Target, a bacterial copper-binding protein: MLLRITVAASCGLTLALAAATAQAQVGGNLAAGPPLDIHLEITTSSDGPVLSTAEFDLVTGDYYRLNITSDGTESWRLEVDELLRNSHLRLVTINGIEVHLQALAFRAIEFDVGGTAQFSFTPIRTGTFGFTVGDVPSVQRQRADGGRTVTGTFTVE

Starting minibinder, 65 residues: QEYSNHIKLFFYDARGRLFLHLDFRQRGDRTIVFLYDPDNRLRAVLTVSPDDSIDVDEILRKYDQ

Backbone model:
Amino acid sequence: MLLRITVAASCGLTLALAAATAQAQVGGNLAAGPPLDIHLEITTSSDGPVLSTAEFDLVTGDYYRLNITSDGTESWRLEVDELLRNSHLRLVTINGIEVHLQALAFRAIEFDVGGTAQFSFTPIRTGTFGFTVGDVPSVQRQRADGGRTVTGTFTVE
Amino acid sequence: QEYSNHIKLFFYDARGRLFLHLDFRQRGDRTIVFLYDPDNRLRAVLTVSPDDSIDVDEILRKYDQ
């Protein structure tokens, strides 16, 4: 009586299940395609600037284009130095004018009126990098509270 | 179209000193380039045609730091 069970070893395929619980926005591939567009919209309240989001989740080595708009109601200063020091900056465009640079990144953008600024970049270091939007220096000096400021973060993994 | 499209970029050296700022004026206006020395004094003011890109490295090379 035959009691031999031949088990065909169907192996060699391992399912690498990576359950990503903390997810970032996957950017573009610098070698193959356009950047992933990400957006920061600045509007105005009596209490200060209002951000469309204060949190960006990014991936090291991926290619992004940050599109920054201001509604033009008041002057706002964006400071983004921490991210830029930890990224490779590719292109800056202001109202369709390209700004070419290689060594030093800009650190701040001031919107005295409504408009759009863009920068394309690849984060090269992981970390949490703060950014601020607030009153321009002349307004900061005039205000009794020292100026209005909102803080956000870029989290790069 | 927009007459009040003033966007400014501010560039700082490794010690955090302002060395360059760009003023993007109204549409069709020339872009203004402000250069500063290490003492935060205005060194030069340049204009660039709105039809041209801004080459920061070329500007800095021309003015030798």

The site covers the target's strands and loops from Val92 to Ala117, plus Arg77. The binder's first strand pairs backbone to backbone with the Arg107–Asp112 stretch, and its fifth strand with Glu98–His100. All structures and binding outcomes here are computed predictions, not measurements.

## Round 1: Ile7→Val

Ile7, in the binder's first strand, packs against the target's Ile94, Phe111, Gly115 and Thr116. Would valine make the binder a poorer one?

Result: No, predicted binding is about the same, and Ile7 stays. Valine loses Thr116 but keeps the rest, which seems to be enough.

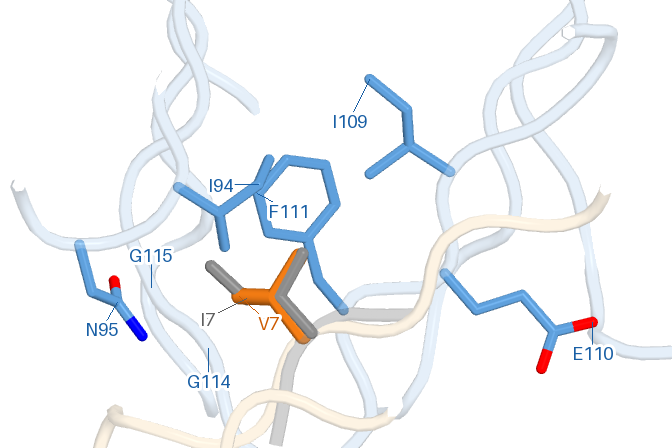
Ile7→Val near the target's Ile94, Phe111 and Gly115, with the old side chain gray, the new one orange and target residues blue. Here and below, any dashes link polar atoms that lie close in one sampled model; the discussion ignores those that don't recur across predictions.

## Round 2: Ser53→Pro

Ser53, in the binder's fifth strand, rests on the target's Glu98. Would proline be a gain or a loss?

Result: Neither, by prediction, so Ser53 stays. Proline only grazes the target's Glu98 and His100, suggesting this side chain contributes little.

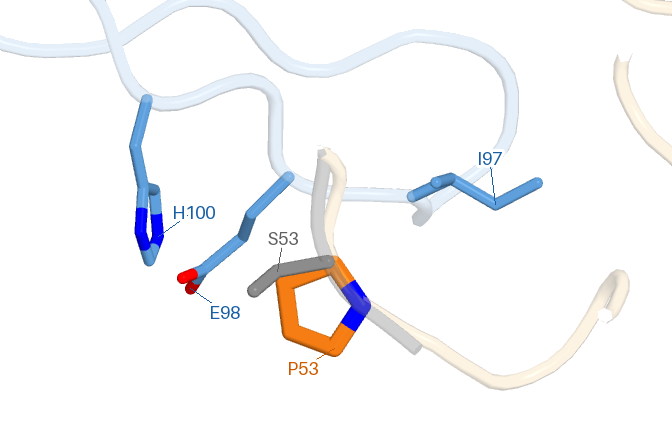
Ser53→Pro beside the target's Ile97, Glu98 and His100.

## Round 3: Ile7→Pro

The binder's Ile7 lies against the target's Ile94 and Phe111. How should a proline variant rank against the current lead?

Result: Far below it in predicted binding, with no reliable bound structure. Proline lacks a backbone NH and probably distorts a strand whose neighboring residues pair with the target.

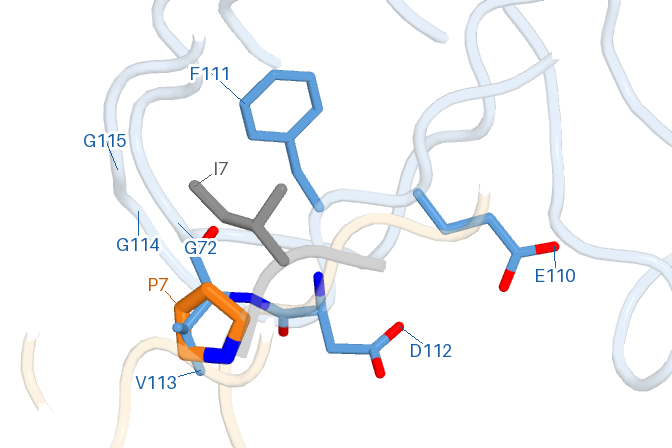
Ile7→Pro, laid onto the earlier pose, near the target's Glu110, Phe111 and Asp112.

## Round 4: Ile7→His

Could histidine, replacing the binder's Ile7 on that same hydrophobic patch, boost affinity?

Result: No, predicted binding drops. Histidine still meets the target's Ile94, Phe111 and Gly115, as valine does, so its polar ring is probably a poorer match for this greasy surface.

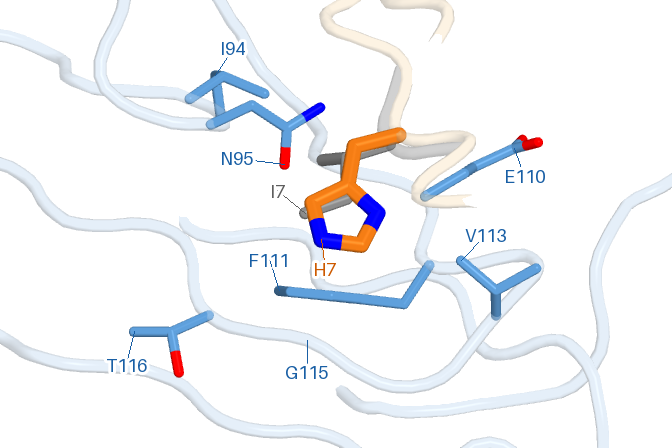
Ile7→His near the target's Ile94, Phe111 and Gly115.

## Round 5: Phe10→Tyr/Phe24→Trp

The binder's Phe10 pairs with the backbone of the target's Arg107 and Ala108 and packs on Ala108 and Glu110. Phe24, in the second strand, covers the target's Ile94, Ile97 and Val99. Suppose both grow larger: does binding suffer?

Result: Yes, it is predicted to. Trp24 keeps its partners, but Tyr10 retains only the Arg107 bond, and the binder's Leu22 leaves the target's Val99. Crowding is plausible, though neither mutation can be singled out.

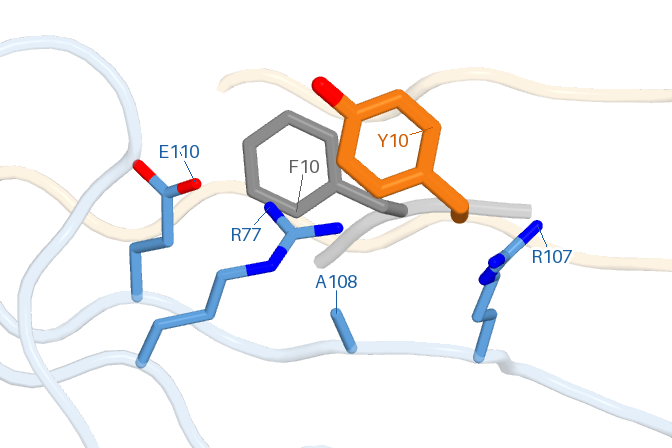
Phe10→Tyr beside the target's Arg77, Arg107, Ala108 and Glu110.

## Round 6: Asp55→Glu

Asp55, in the binder's fifth strand, just brushes the target's His100. Would the longer glutamate help or hurt?

Result: It hurts badly in the prediction, leaving no trustworthy pose. Aspartate's faint contact does not explain so large an effect.

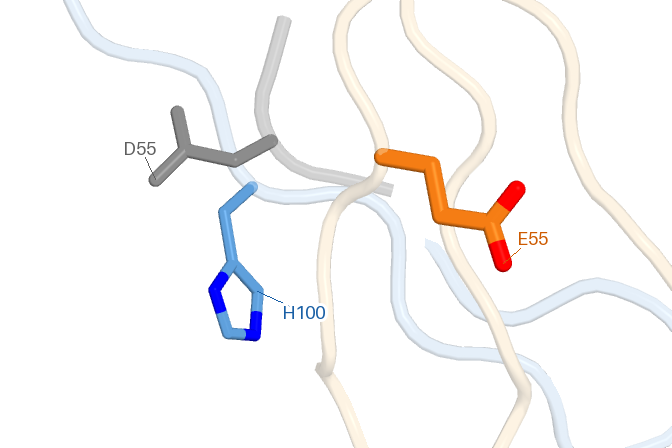
Asp55→Glu, laid onto the earlier pose, beside the target's His100.

## Round 7: Asn5→Ser

Asn5, in the loop before the binder's first strand, skims the target's Asn95, Val113 and Gly114. Where would a serine variant rank?

Result: Above the current lead in predicted binding, so Ser5 is carried forward. It hydrogen-bonds to the target's Asp112; a short hydroxyl side chain apparently fits well here.

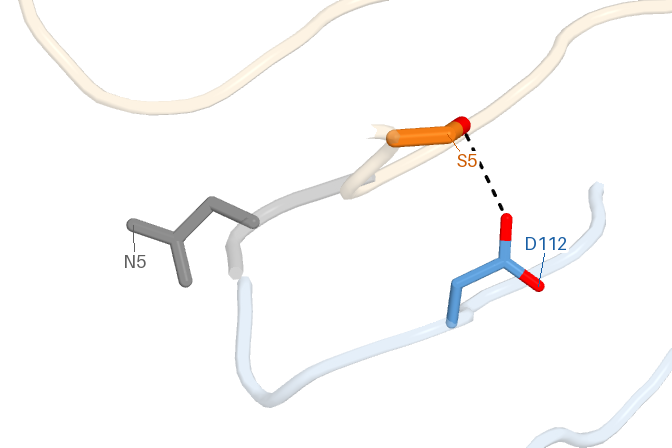
Asn5→Ser beside the target's Asp112, with the old binder laid onto the new pose.

## Round 8: Arg27→Gly

Arg27 sits in a binder loop and makes no lasting target contact. Could glycine strengthen binding?

Result: No, predicted binding weakens. Glycine makes no steady contact either, while the binder's Asp13 and Leu22 lose the target's Arg107 and Val99. Despite new contacts from the binder's Pro50 and Asp52, a floppier loop may unsettle the fit.

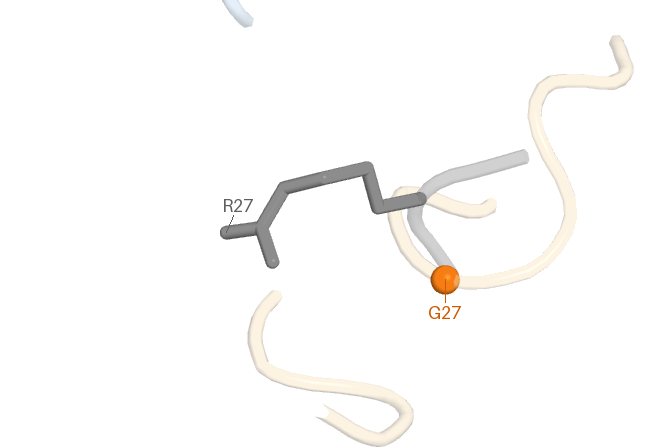
Arg27→Gly, with no target residue close enough to draw.

## Round 9: Thr47→Ile

Thr47, in the binder's fourth strand, has no stable partner on the target. Would isoleucine make a poorer binder?

Result: Yes, according to the prediction. Ile47 also lacks a partner. The binder trades Asp13's hydrogen bond to the target's Arg107 for one from Asp52 to Glu98, which leaves the cause unclear.

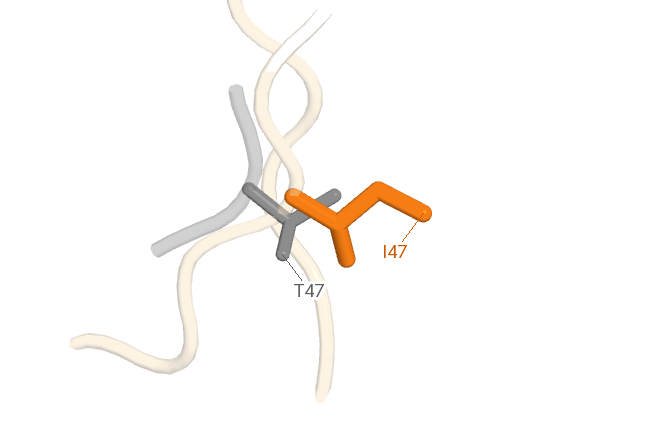
Thr47→Ile, with no target residue near enough to show.

## Round 10: Lys8→Tyr

The binder's Lys8 pairs with the backbone of the target's Glu110 and forms a salt bridge with Asp112. Is tyrosine a gain or a loss?

Result: A predicted loss. Tyrosine keeps the backbone bond and packs on both acidic residues, but the salt bridge goes, as does some hydrophobic packing elsewhere. Positive charge likely suits this spot better.

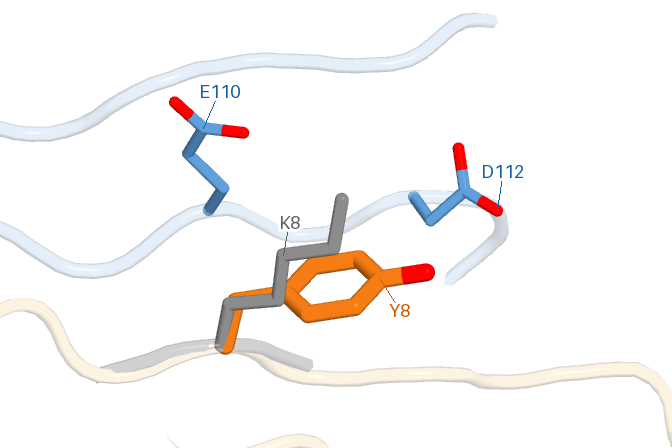
Lys8→Tyr beside the target's Glu110 and Asp112.

## Round 11: Ser5→Lys

The binder's Ser5 hydrogen-bonds to the target's Asp112. How should lysine rank against the current lead?

Result: Below it in modeled binding. Lysine forms no salt bridge with Asp112 and leans on the target's Val113 instead. At this position, a well-placed small polar group seems to matter more than charge.

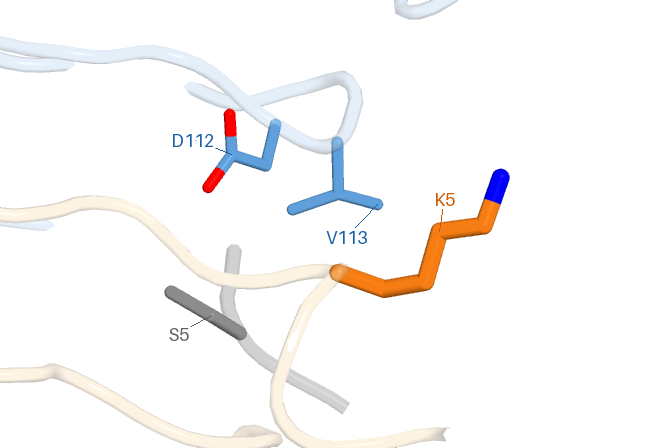
Ser5→Lys near the target's Asp112 and Val113.

## Round 12: Ile54→Val

The binder's Ile54 packs on the target's Ile97 and pairs with the backbone of Glu98 and His100. Could valine improve affinity?

Result: No, affinity is expected to fall. The backbone bonds survive, but the Ile97 contact disappears and the binder's Leu22 leaves the target's Val99. Valine is probably too short to reach this hydrophobic surface.

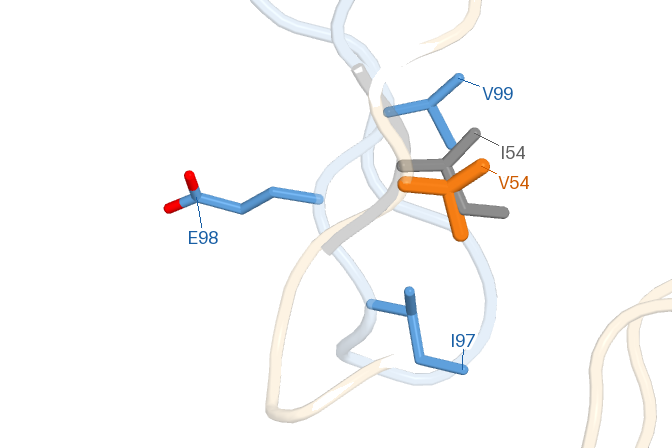
Ile54→Val near the target's Ile97, Glu98 and Val99.

## Round 13: Ile54→Met/Asp57→Pro

The binder's Ile54 touches the target's Ile97. Asp57, near the start of the binder's helix, packs on the target's Leu101 and Gln102 and hydrogen-bonds to the Gln102 backbone. Suppose both change: is the binder poorer?

Result: No, it is predicted to be better, and both mutations join the lead. Met54 keeps the backbone pairing and packs on Val99 instead of Ile97. Pro57 keeps the packing without the hydrogen bond.

Elsewhere, the binder's Gln26 and Thr31 gain the target's Asn95 and Ile97, while Leu22 and Phe24 lose Val99 and Ile97, respectively. Methionine's reach and proline's fit at a helix start could each help; this round cannot separate them.

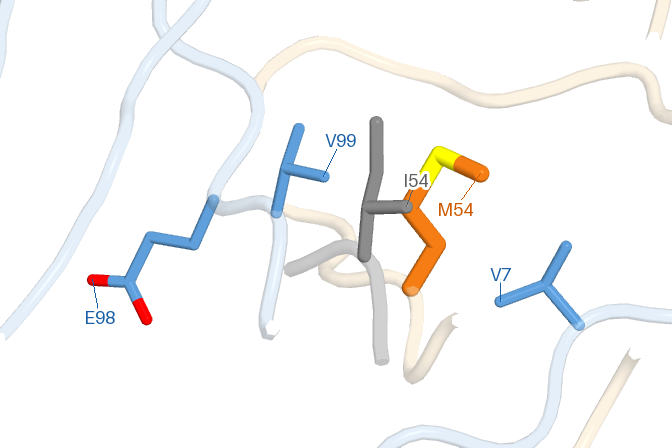
Ile54→Met near the target's Val7, Glu98 and Val99, with the old binder laid onto the new pose.

## Round 14: Phe19→Ile/Asp51→Thr

Phe19, in the binder's second strand, packs on the target's Leu104, while Asp51, in a loop, has no steady partner. Would this pair be a gain or a loss?

Result: A loss in predicted binding. Ile19 hardly reaches Leu104, Thr51 finds no partner, and the binder's packing around the target's Ile97 reshuffles. Losing the aromatic ring may matter, but neither mutation is tested alone.

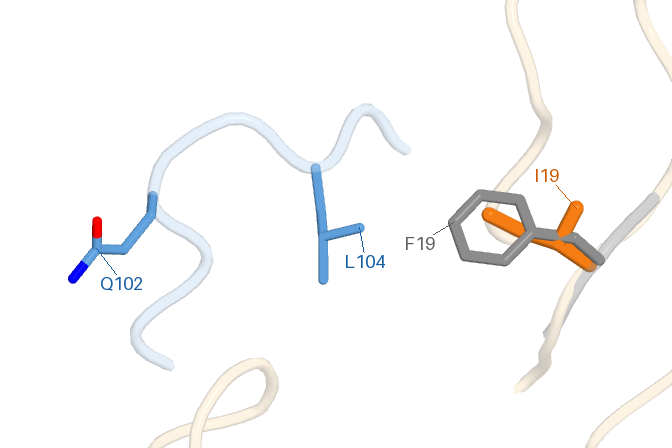
Phe19→Ile near the target's Gln102 and Leu104.

## Round 15: Glu2→His/Pro57→Asp

Glu2, near the binder's N-terminus, makes no lasting target contact, and Pro57 packs on the target's Leu101 and Gln102. Where does this double variant rank?

Result: Far below the current lead in predicted binding. His2 finds no steady partner. Asp57 restores the hydrogen bond to the Gln102 backbone, but the binder's Gln26 and Thr31 lose the target's Asn95 and Ile97. Either mutation could be responsible.

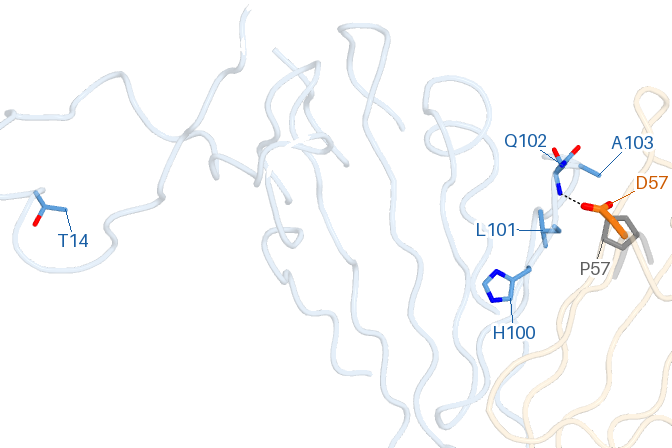
Pro57→Asp near the target's His100, Leu101 and Gln102.

## Round 16: Pro57→Asp

Could replacing only the binder's Pro57, against the target's Leu101 and Gln102, boost binding?

Result: No, predicted binding falls. The Gln102 hydrogen bond returns, but the binder's Phe19 and Gln26 lose the target's Leu104 and Asn95. Proline therefore contributes alongside Met54, perhaps by steadying the helix start. The steeper drop in round 15 suggests that His2 adds a penalty, which the contacts do not explain.

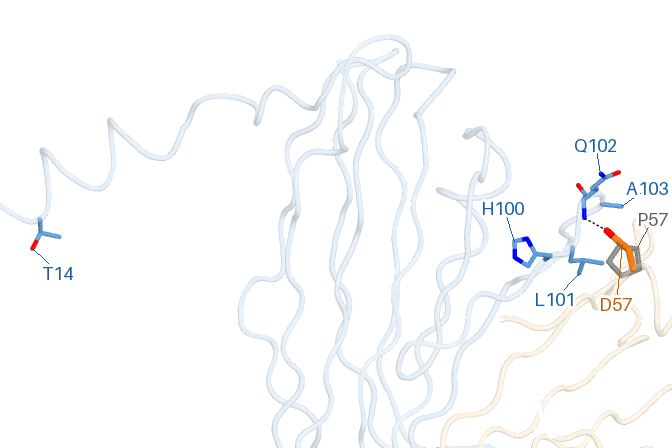
Pro57→Asp alone, beside the target's Leu101, Gln102 and Ala103.

## Round 17: His6→Arg

In the current lead, His6 opens the binder's first strand, packing on the target's Asp112 and Val113 and pairing with their backbone. Would arginine make a poorer binder?

Result: No, a better one by prediction, and Arg6 is kept. It preserves those contacts and adds a backbone bond to the target's Gly114. The longer pairing likely helps. Positive charge near Asp112 might too, though Arg6 forms no salt bridge.

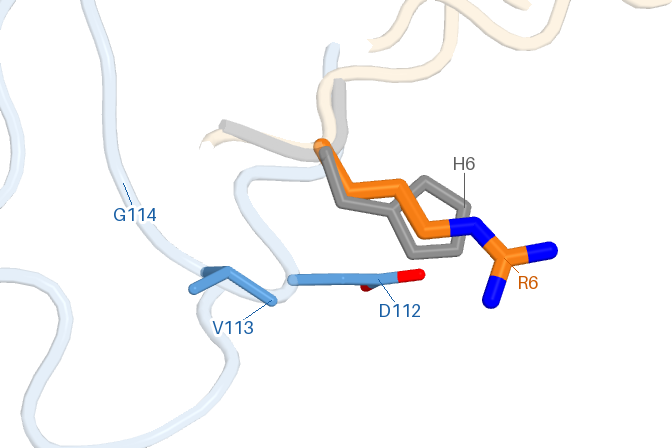
His6→Arg beside the target's Asp112, Val113 and Gly114.

## The final design

The best design carries Asn5→Ser/His6→Arg/Ile54→Met/Asp57→Pro. It is predicted to bind far better than the start, with a confidently modeled interface.

Final sequence: QEYSSRIKLFFYDARGRLFLHLDFRQRGDRTIVFLYDPDNRLRAVLTVSPDDSMDVPEILRKYDQ

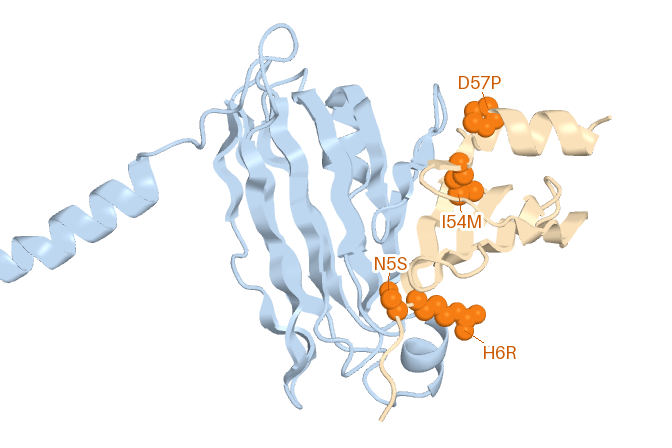
The final complex, with the target pale blue, the binder pale orange and side chains that differ from the start as orange spheres.

## What this target wants

The predictions favor backbone pairing along both stretches of the site: binder positions 6, 8 and 10 with the target's Arg107–Gly114, and positions 52, 54 and 56 with Glu98 and His100.

Hydrophobic side chains fill in around these bonds. Binder position 7 suits isoleucine or valine against the target's Ile94 and Phe111, and position 54 suits a side chain long enough to reach Ile97 or Val99. The binder's Leu9, Phe10, Phe11, Phe19, Phe24 and Val56 also pack on the target, though none is tested alone. Proline is favored over aspartate at binder position 57, against the target's Leu101 and Gln102.

Near the target's Asp112, the predictions favor the binder's Lys8 for its salt bridge, Arg6 with its extended pairing, and a small polar Ser5, which in the final model hydrogen-bonds to the target's Asn95 and Gly114.

They disfavor proline or histidine at binder position 7, lysine at 5, tyrosine at 8 and valine at 54. They also warn against treating residues with little target contact as free to change: Arg27→Gly, Thr47→Ile and especially Asp55→Glu all weaken predicted binding.